The binder covered a mixed surface on a tail assembly chaperone from Nocardia, possibly just one domain of that protein. Greasy helix faces and a glycine-containing loop made up much of the site, with acidic side chains scattered around them. Across it lay a 93-residue minibinder, built from an N-terminal loop and three helices.

Target sequence: MAAKKVAKPVSRWEALKREAKKNYSAPDPYVFDGANPPVEITAPDTLERSLALASMLDSRGGIAIRDMEPMILALVGRDAFPVVWDAIRDEPVDVAMALIDDINRHFDAVPDAGADDLPGGESAS

Starting binder: DDDDFIYGLLYSLLSARTLRVMYETLKKLREIAKRNIDNGINPGANRRLYNELSRLIRKVERARRMKKKYPAKELRRRTIRVIKRYLRRRRRR

Backbone model:
């Protein structure tokens, strides 16, 4: 006789998220050690950060220099931005560029665990 | 204008991974808009959304091509040079 199942510990919303993310694995964060304690910068994979970055692209696929601050906000995320910005805002532009390059190198070096599947994967269609 | 000239260099500062995530996110959103159109759900608004997403997808495709065309160190050096020129011009003029 089939035993009564353990009570469902997850909501319908949680179950939906788990299924949608079944093939997604977040990369290791970049650790910004220009602060004490160090701040973690997650990959900009969320809907908000991805759309913000895409919306800044102009007709040529570039980003205007005047949008550099909001670009950095989307790149490092809301939690890390105040700390990162305070570290770079009074330095020569070379410092900001070196940091951006280091963050990009980090995420390009991490094995792409979701190369074919992003949040909201296509396996159900 | 200086802003117009400079725009194209900054897209190279996004990682290849970030551009791919942006691309795939936009394509998924466009598919949803397509399904809504096909199902008669707000078809005028969803057609406009579909067209705007297509425009953004093309912008991301251009950025991905540019990033493949040049070595990353070269793009960074070019970008720094252009930004410094822009900042000097704004300070003086």
């Amino acid at each position: 006789m089939a035993a009564k199942k353990v009570a469902k510990p997850v909501s319908r919303w949680e179950a939906l998220k788990r299924e949608a993310k079944k093939n997604y694995s977040a990369p290791d964060p970049y650790v910004f050690d220009g602060a004490n304690p160090p701040v973690e910068i997650t990959a900009p994979d969320t809907l908000e950060r991805s759309l913000a970055l895409a919306s800044m692209l102009d007709s040529r696929g570039g980003i205007a220099i005047r949008d550099m601050e909001p670009m950095i906000l989307a790149l490092v995320g809301r939690d890390a931005f105040p700390v990162v910005w305070d570290a770079i805002r009074d330095e020569p532009v070379d410092v900001a560029m070196a940091l951006i390059d280091d963050i990009n190198r980090h995420f390009d070096a991490v094995p792409d665990a979701g190369a074919d599947d992003l949040p909201g994967g296509e396996s159900a269609s | 204008d200086d802003d117009d000239f400079i725009y194209g260099l900054l897209y190279s500062l996004l990682s290849a991974r970030t551009l791919r995530v942006m691309y795939e996110t936009l394509k998924k959103l466009r598919e949803i808009a397509k399904r809504n159109i096909d199902n008669g759900i707000n078809p005028g608004a969803n057609r406009r959304l579909y067209n705007e997403l297509s425009r953004l997808i093309r912008k991301v495709e251009r950025a991905r091509r540019m990033k493949k065309k040049y070595p990353a160190k070269e793009l960074r050096r070019r970008t720094i040079r252009v930004i410094k020129r822009y900042l000097r011009r704004r300070r003086r003029r």

The structures and binding outcomes here were all estimated computationally, and none was measured. Each candidate was made from the best design so far, called the reference, and compared with it. Swaps always refer to the binder.

## Candidate 1: I6L/A16V

I6, in the binder's N-terminal loop, grazed target I65, while A16 in helix 1 made a backbone hydrogen bond to target D108. Per the model, I6L/A16V probably lowered affinity.

L6 brushed target I63 and A64, and V16 kept the hydrogen bond while resting against D108. The pose shifted, separating binder L29 from target L51 and bringing binder E52 near the like-charged target D58. That rearrangement may explain the loss, though neither swap could be singled out.

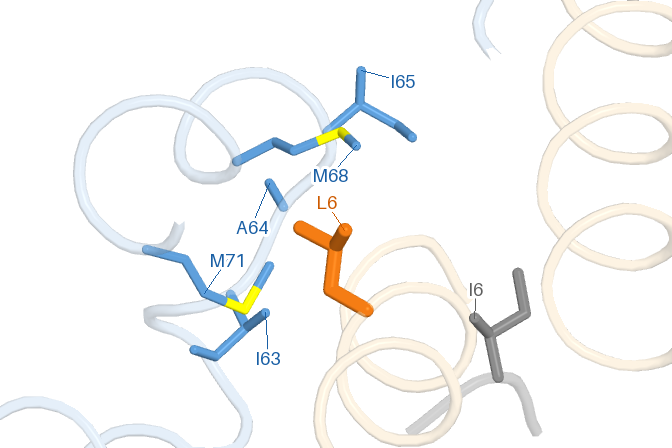
I6L near target I63, A64 and I65, with the old binder laid onto the new pose; close-ups show the old side chain in gray, the new in orange and target residues in blue. The close-ups each come from a single predicted structure, whose polar contacts are dashed; the text follows the consensus of the predictions, so the two can differ.

## Candidate 2: I6T

Here the isoleucine at the edge of target I65 became a smaller, polar threonine. The I6T variant was expected to bind more strongly than the reference.

T6 had no lasting contact with the target, so the contacts did not explain the gain. Perhaps a polar group suited this marginal position better than a largely unused hydrophobic one. I6T was carried forward.

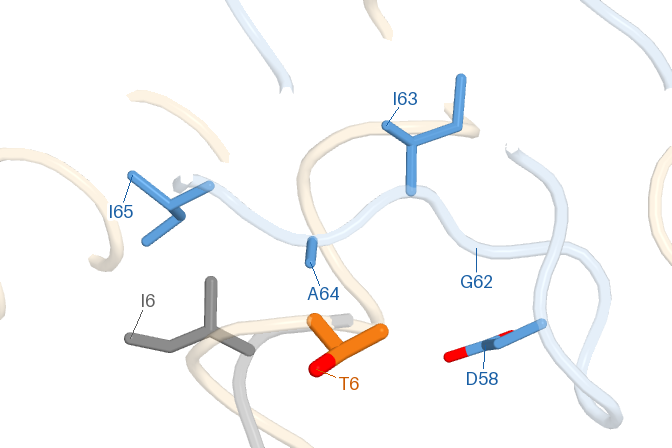
I6T beside target D58, G62, I63, A64 and I65.

## Candidate 3: L13G/K59L

Binder L13, in the loop, nestled against target M71, M97 and I100. K59, in helix 2, lay along target L57, D58 and S59 and hydrogen-bonded to the L57 backbone. With L13G/K59L, predicted engagement was impaired.

G13 only skimmed its surroundings, and L59 touched target L57 and G61 without the hydrogen bond. Glycine has no side chain to fill a greasy hollow, and leucine has no side-chain donor, so either could have contributed.

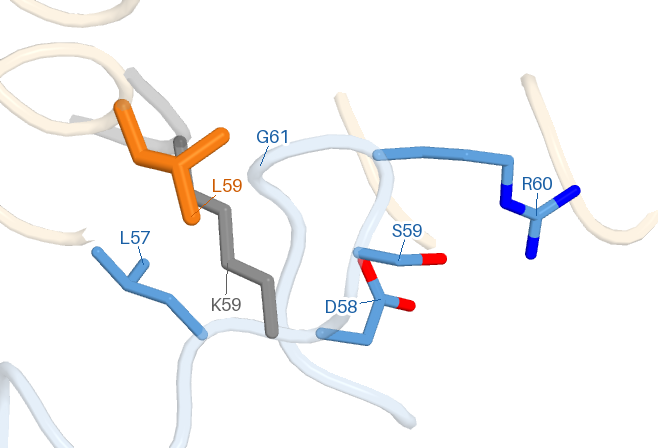
K59L beside the target loop from L57 to G61.

## Candidate 4: L14F

Loop residue L14 sat against target L53 and I63. According to the model, L14F probably weakened binding.

The ring kept both partners and reached target M71, but binder M22 lost target S50 and binder E24 lost target L118. The bulkier side chain may have gained its extra reach by unsettling helix 1.

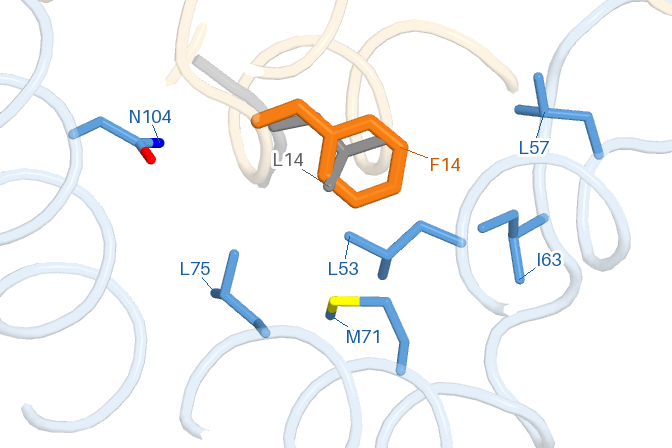
L14F among target L53, L57, I63, M71, L75 and N104.

## Candidate 5: Y86F

Y86, in helix 3, leaned on target I65. The Y86F variant was predicted to bind about as well as the reference.

F86 leaned on the same residue, although binder E24 lost target L118. The ring apparently did the work here, with little help from the hydroxyl. The reference kept its tyrosine.

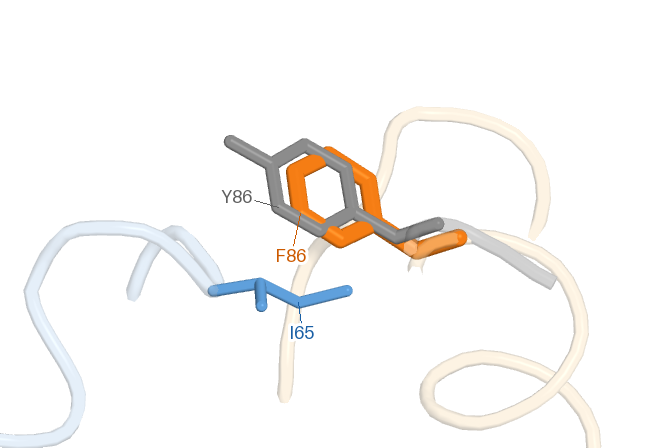
Y86F next to target I65.

## Candidate 6: R17K/I83T

R17, in helix 1, touched target P27 and F107, formed a salt bridge with D45 and made a backbone hydrogen bond to D108. I83, in helix 3, sat among target M68, V93 and M97. Once the binder took on R17K/I83T, modelled engagement fell sharply.

K17 hydrogen-bonded to the backbone of target F107 and V110 but gave up D45 and P27. T83 touched target I65 and V93 while losing both methionines. Lysine lacks arginine's broad, flat tip, and threonine offers less greasy surface than isoleucine, so both swaps were plausible causes.

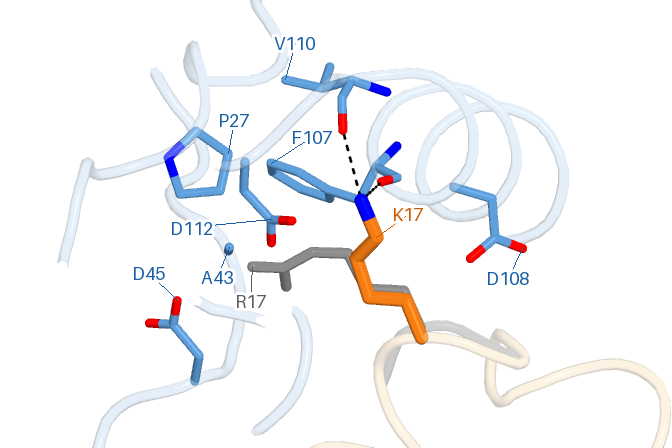
R17K with target P27, D45, F107, D108, V110 and D112.

## Candidate 7: L9F/A72S

Loop residue L9 lightly touched target I63 and A64, while A72 in helix 3 made no consistent contact. The model suggested that L9F/A72S reduced affinity.

Neither new side chain settled on the target. Binder T6 picked up target I63 and binder E24 lost target L118, which left the decline without a clear explanation. The reference still carried only I6T.

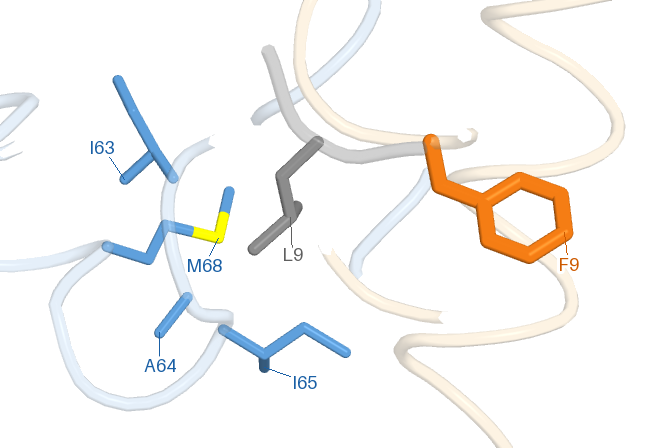
L9F near target I63, A64, I65 and M68.

## Candidate 8: L26V/L56I

L26, in helix 1, rested on target A54, and L56, in helix 2, grazed A54 and S55. The L26V/L56I variant was expected to bind far more weakly than the reference.

The model could not place this binder reliably, so there were no new contacts to interpret. Valine and isoleucine branch close to the backbone and favor helices less than leucine does, so the pair may have disturbed how these helices fitted together.

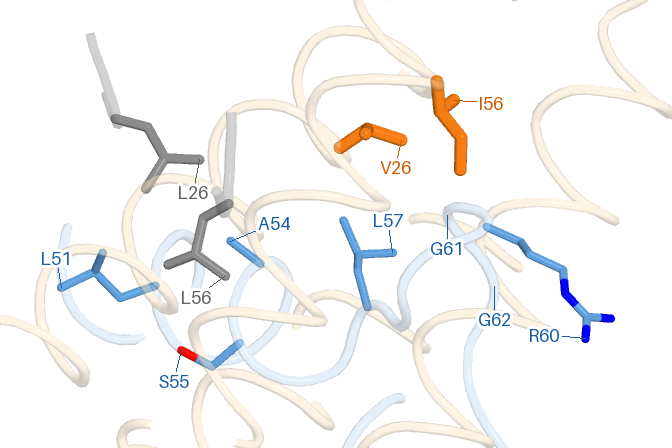
L26V/L56I laid onto the earlier design's pose, near target L51, A54, S55 and L57.

## Candidate 9: L9M/K59E

These swaps replaced L9, at the fringe of target I63 and A64, and K59, the hydrogen-bond partner of the target L57 backbone. With L9M/K59E, predicted engagement was severely impaired.

M9 found no steady partner. E59 touched target L57 and G61, but the hydrogen bond was gone. Glutamate cannot donate to a backbone carbonyl and may be unwelcome near target D58, although its effect was not separated from that of L9M.

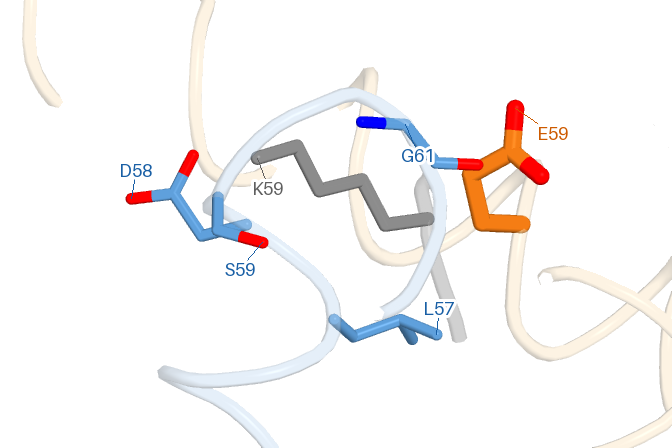
E59 from the K59E swap, with the old lysine and target L57, D58, S59 and G61.

## Candidate 10: L9A/L29F

L9, with its light hold on target I63 and A64, was changed alongside L29, which met target L51 from helix 1. Per the model, L9A/L29F probably lowered affinity.

A9 just reached target I63, and F29 traded target L51 for L47. Binder V21, M22 and E24 each lost a contact. The larger ring may have nudged helix 1 out of place, but the alanine could share the blame.

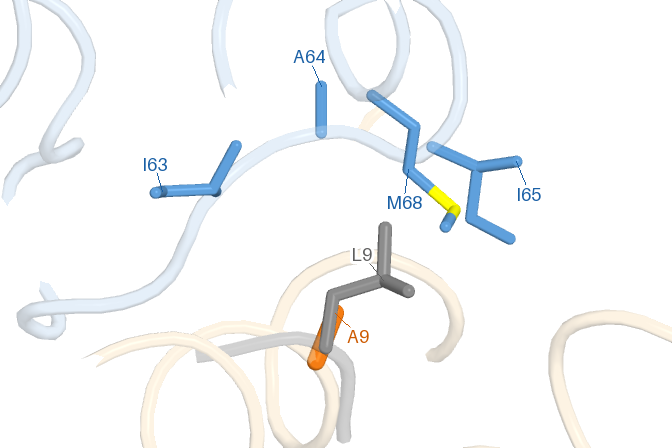
L9A near target I63, A64, I65 and M68.

## Candidate 11: K59L

This time the lysine lying along target L57, D58 and S59 was replaced on its own. The K59L variant was predicted to bind much more weakly than the reference.

L59 reached only target G61. The pose shifted, and even binder R17 lost target F107. Both replacements tried at 59 lacked the hydrogen bond to target L57, suggesting that lysine helped hold the binder in register. Why the loss was milder alongside L13G was unclear.

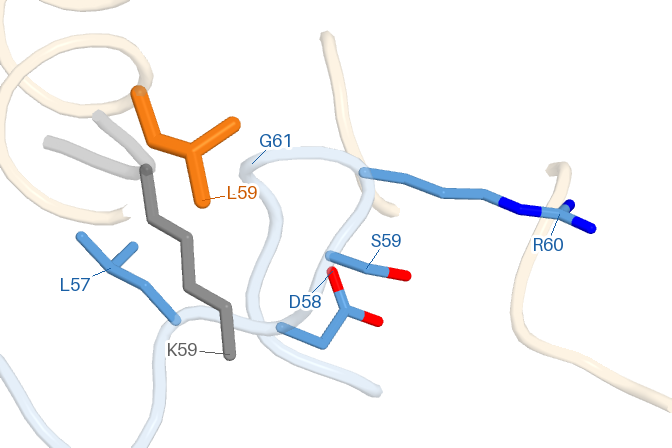
K59L with target L57, D58, S59, R60 and G61.

## Candidate 12: A16K

A16 met target D108 through a backbone hydrogen bond. When the binder took on A16K, its modelled engagement was enhanced.

K16 kept that bond and formed no salt bridge, while binder M22 lost target S50. The contacts alone did not account for the gain, but a positive charge may have suited the acidic neighborhood. A16K joined I6T in the reference.

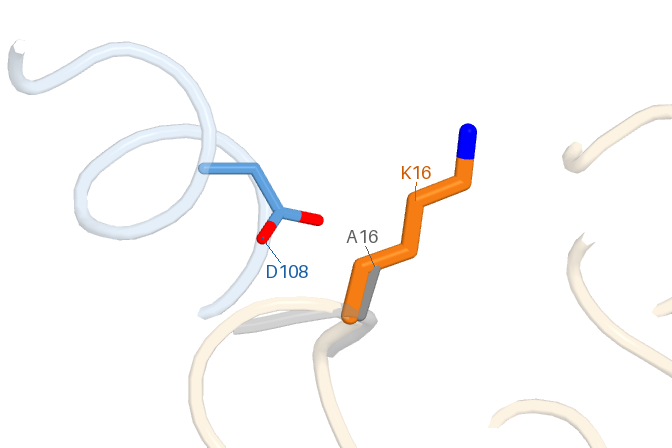
A16K beside target D108.

## Candidate 13: K16D/T79V

K16 held the backbone hydrogen bond to target D108, and T79, in helix 3, rested on target M97. By the model's estimate, K16D/T79V cut affinity sharply.

D16 preserved the bond but placed a negative charge close to D108, while V79 stayed on M97. Binder L9 also let go of target D58, R60 and G62. Charge repulsion would fit the benefit of lysine at 16, though T79V was not tested separately.

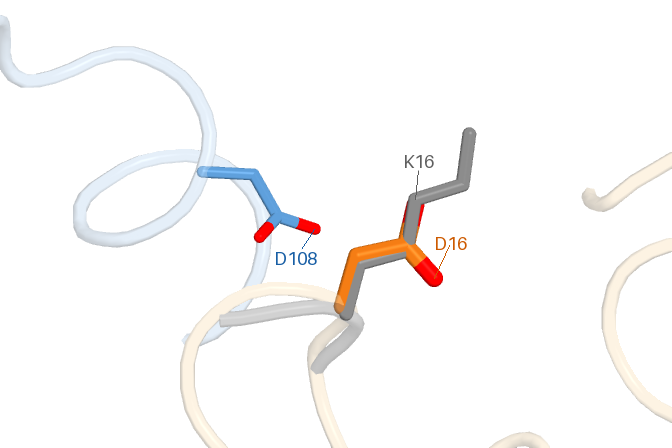
K16D beside target D108.

## Candidate 14: L14F

The swap of L14, still against target L53 and I63, was repeated in the reference carrying I6T/A16K. This variant was expected to bind far more weakly than that reference.

F14 again added target M71, but binder L9 lost target D58 and binder L10 lost target M68. Losses in both backgrounds suggested that this space suited leucine better than an aromatic ring.

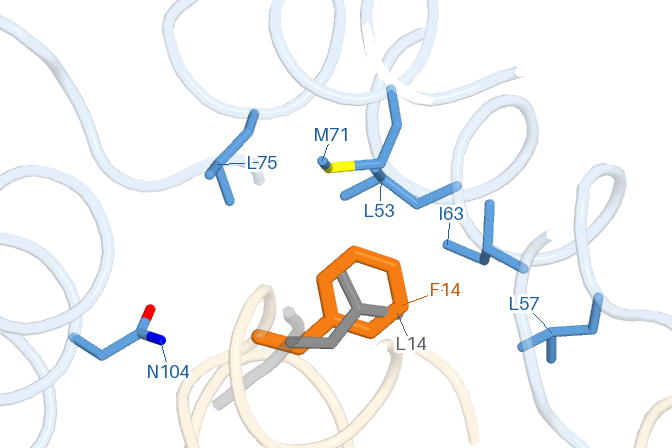
L14F with target L53, L57, I63, M71, L75 and N104.

## Candidate 15: R20A

R20, in helix 1, formed a salt bridge with target D112. With R20A, predicted engagement was badly impaired.

A20 no longer held on to the target, and binder L9 lost target D58, R60 and G62. Removing the charge pair was the likeliest cause, consistent with this acidic stretch favoring positive partners.

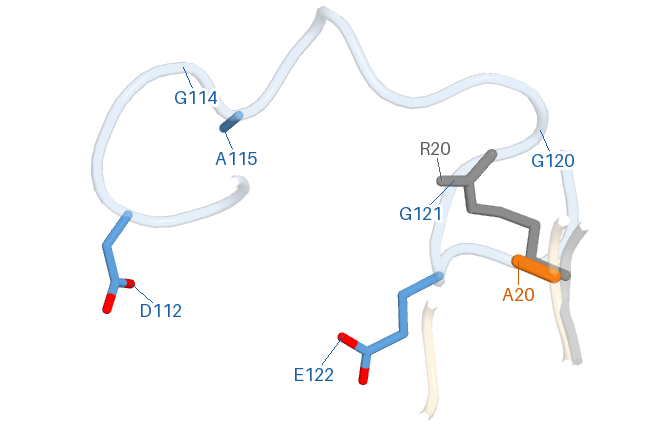
R20A near target D112, G114, A115 and G120 to E122.

## Candidate 16: I83K

I83 occupied the hydrophobic patch formed by target M68, V93 and M97. Per the model, I83K probably caused a large drop in affinity.

K83 only grazed target V93 and D94, and binder L9, L10 and L14 each lost a contact. Like threonine earlier, lysine left the methionines behind, suggesting that this patch needed a substantial nonpolar side chain.

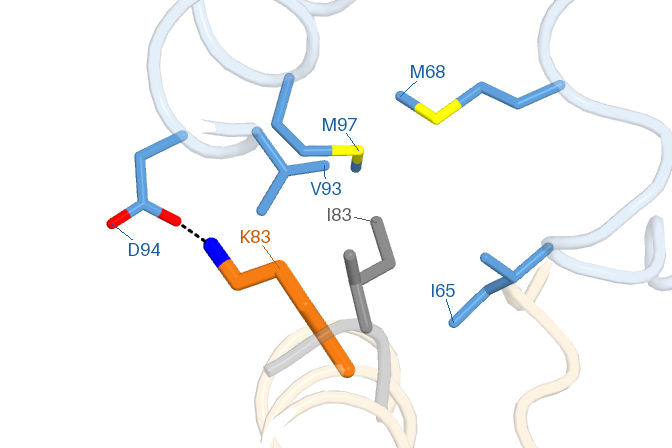
I83K among target I65, M68, V93, D94 and M97.

## Candidate 17: L9Y/T79S

In the current reference, L9 lay against target D58, R60, G62 and A64, and T79 against target M97. The L9Y/T79S variant was predicted to bind more strongly than the reference.

Y9 contacted target D58, I63 and A64, while S79 only brushed M97. Binder F5 and G8 gained backbone hydrogen bonds to target R60 and I65, respectively, though some contacts went, including binder I83 with target M68. A better-seated loop may explain the gain, but neither swap could take sole credit. Both were kept.

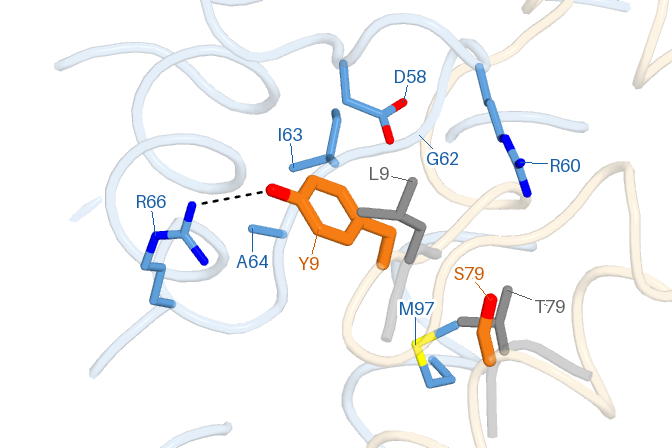
L9Y/T79S with target D58, R60, G62, I63, A64, R66 and M97.

## The design and its target

The best design overall carried I6T/L9Y/A16K/T79S. Its interface was modelled with confidence, and its predicted binding was far better than that of the starting binder.

Final binder: DDDDFTYGYLYSLLSKRTLRVMYETLKKLREIAKRNIDNGINPGANRRLYNELSRLIRKVERARRMKKKYPAKELRRRSIRVIKRYLRRRRRR

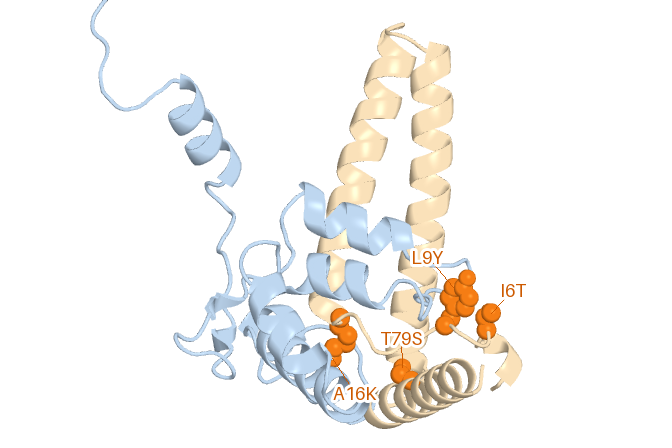
The whole final complex, with the target in pale blue, the binder in pale orange and side chains that differ from the start as orange spheres.

The predictions favored well-fitted hydrophobic side chains in the middle of the site: leucine at binder 14 against target L53 and I63, and isoleucine at 83 against target V93 and M97. Either ring tried at 86 served target I65. Keeping leucines at 13, 26, 29 and 56 also looked prudent, although these were changed only in pairs.

Along the acidic edge, the predictions favored lysine at binder 16 near target D108 and arginine at 20, whose salt bridge to target D112 was seen in earlier designs but not in the final model. Arginine at 17, paired with target D45, had less direct support. The target loop was best met by lysine at 59, bonded to the L57 backbone, and by backbone hydrogen bonds from the binder's own loop. Threonine was preferred at 6, and tyrosine at 9 in combination with serine at 79.

The predictions argued against an aromatic ring at 14, a charged or small polar residue at 83, losing the positive side chain at 20 or 59, and probably placing an acid next to target D108.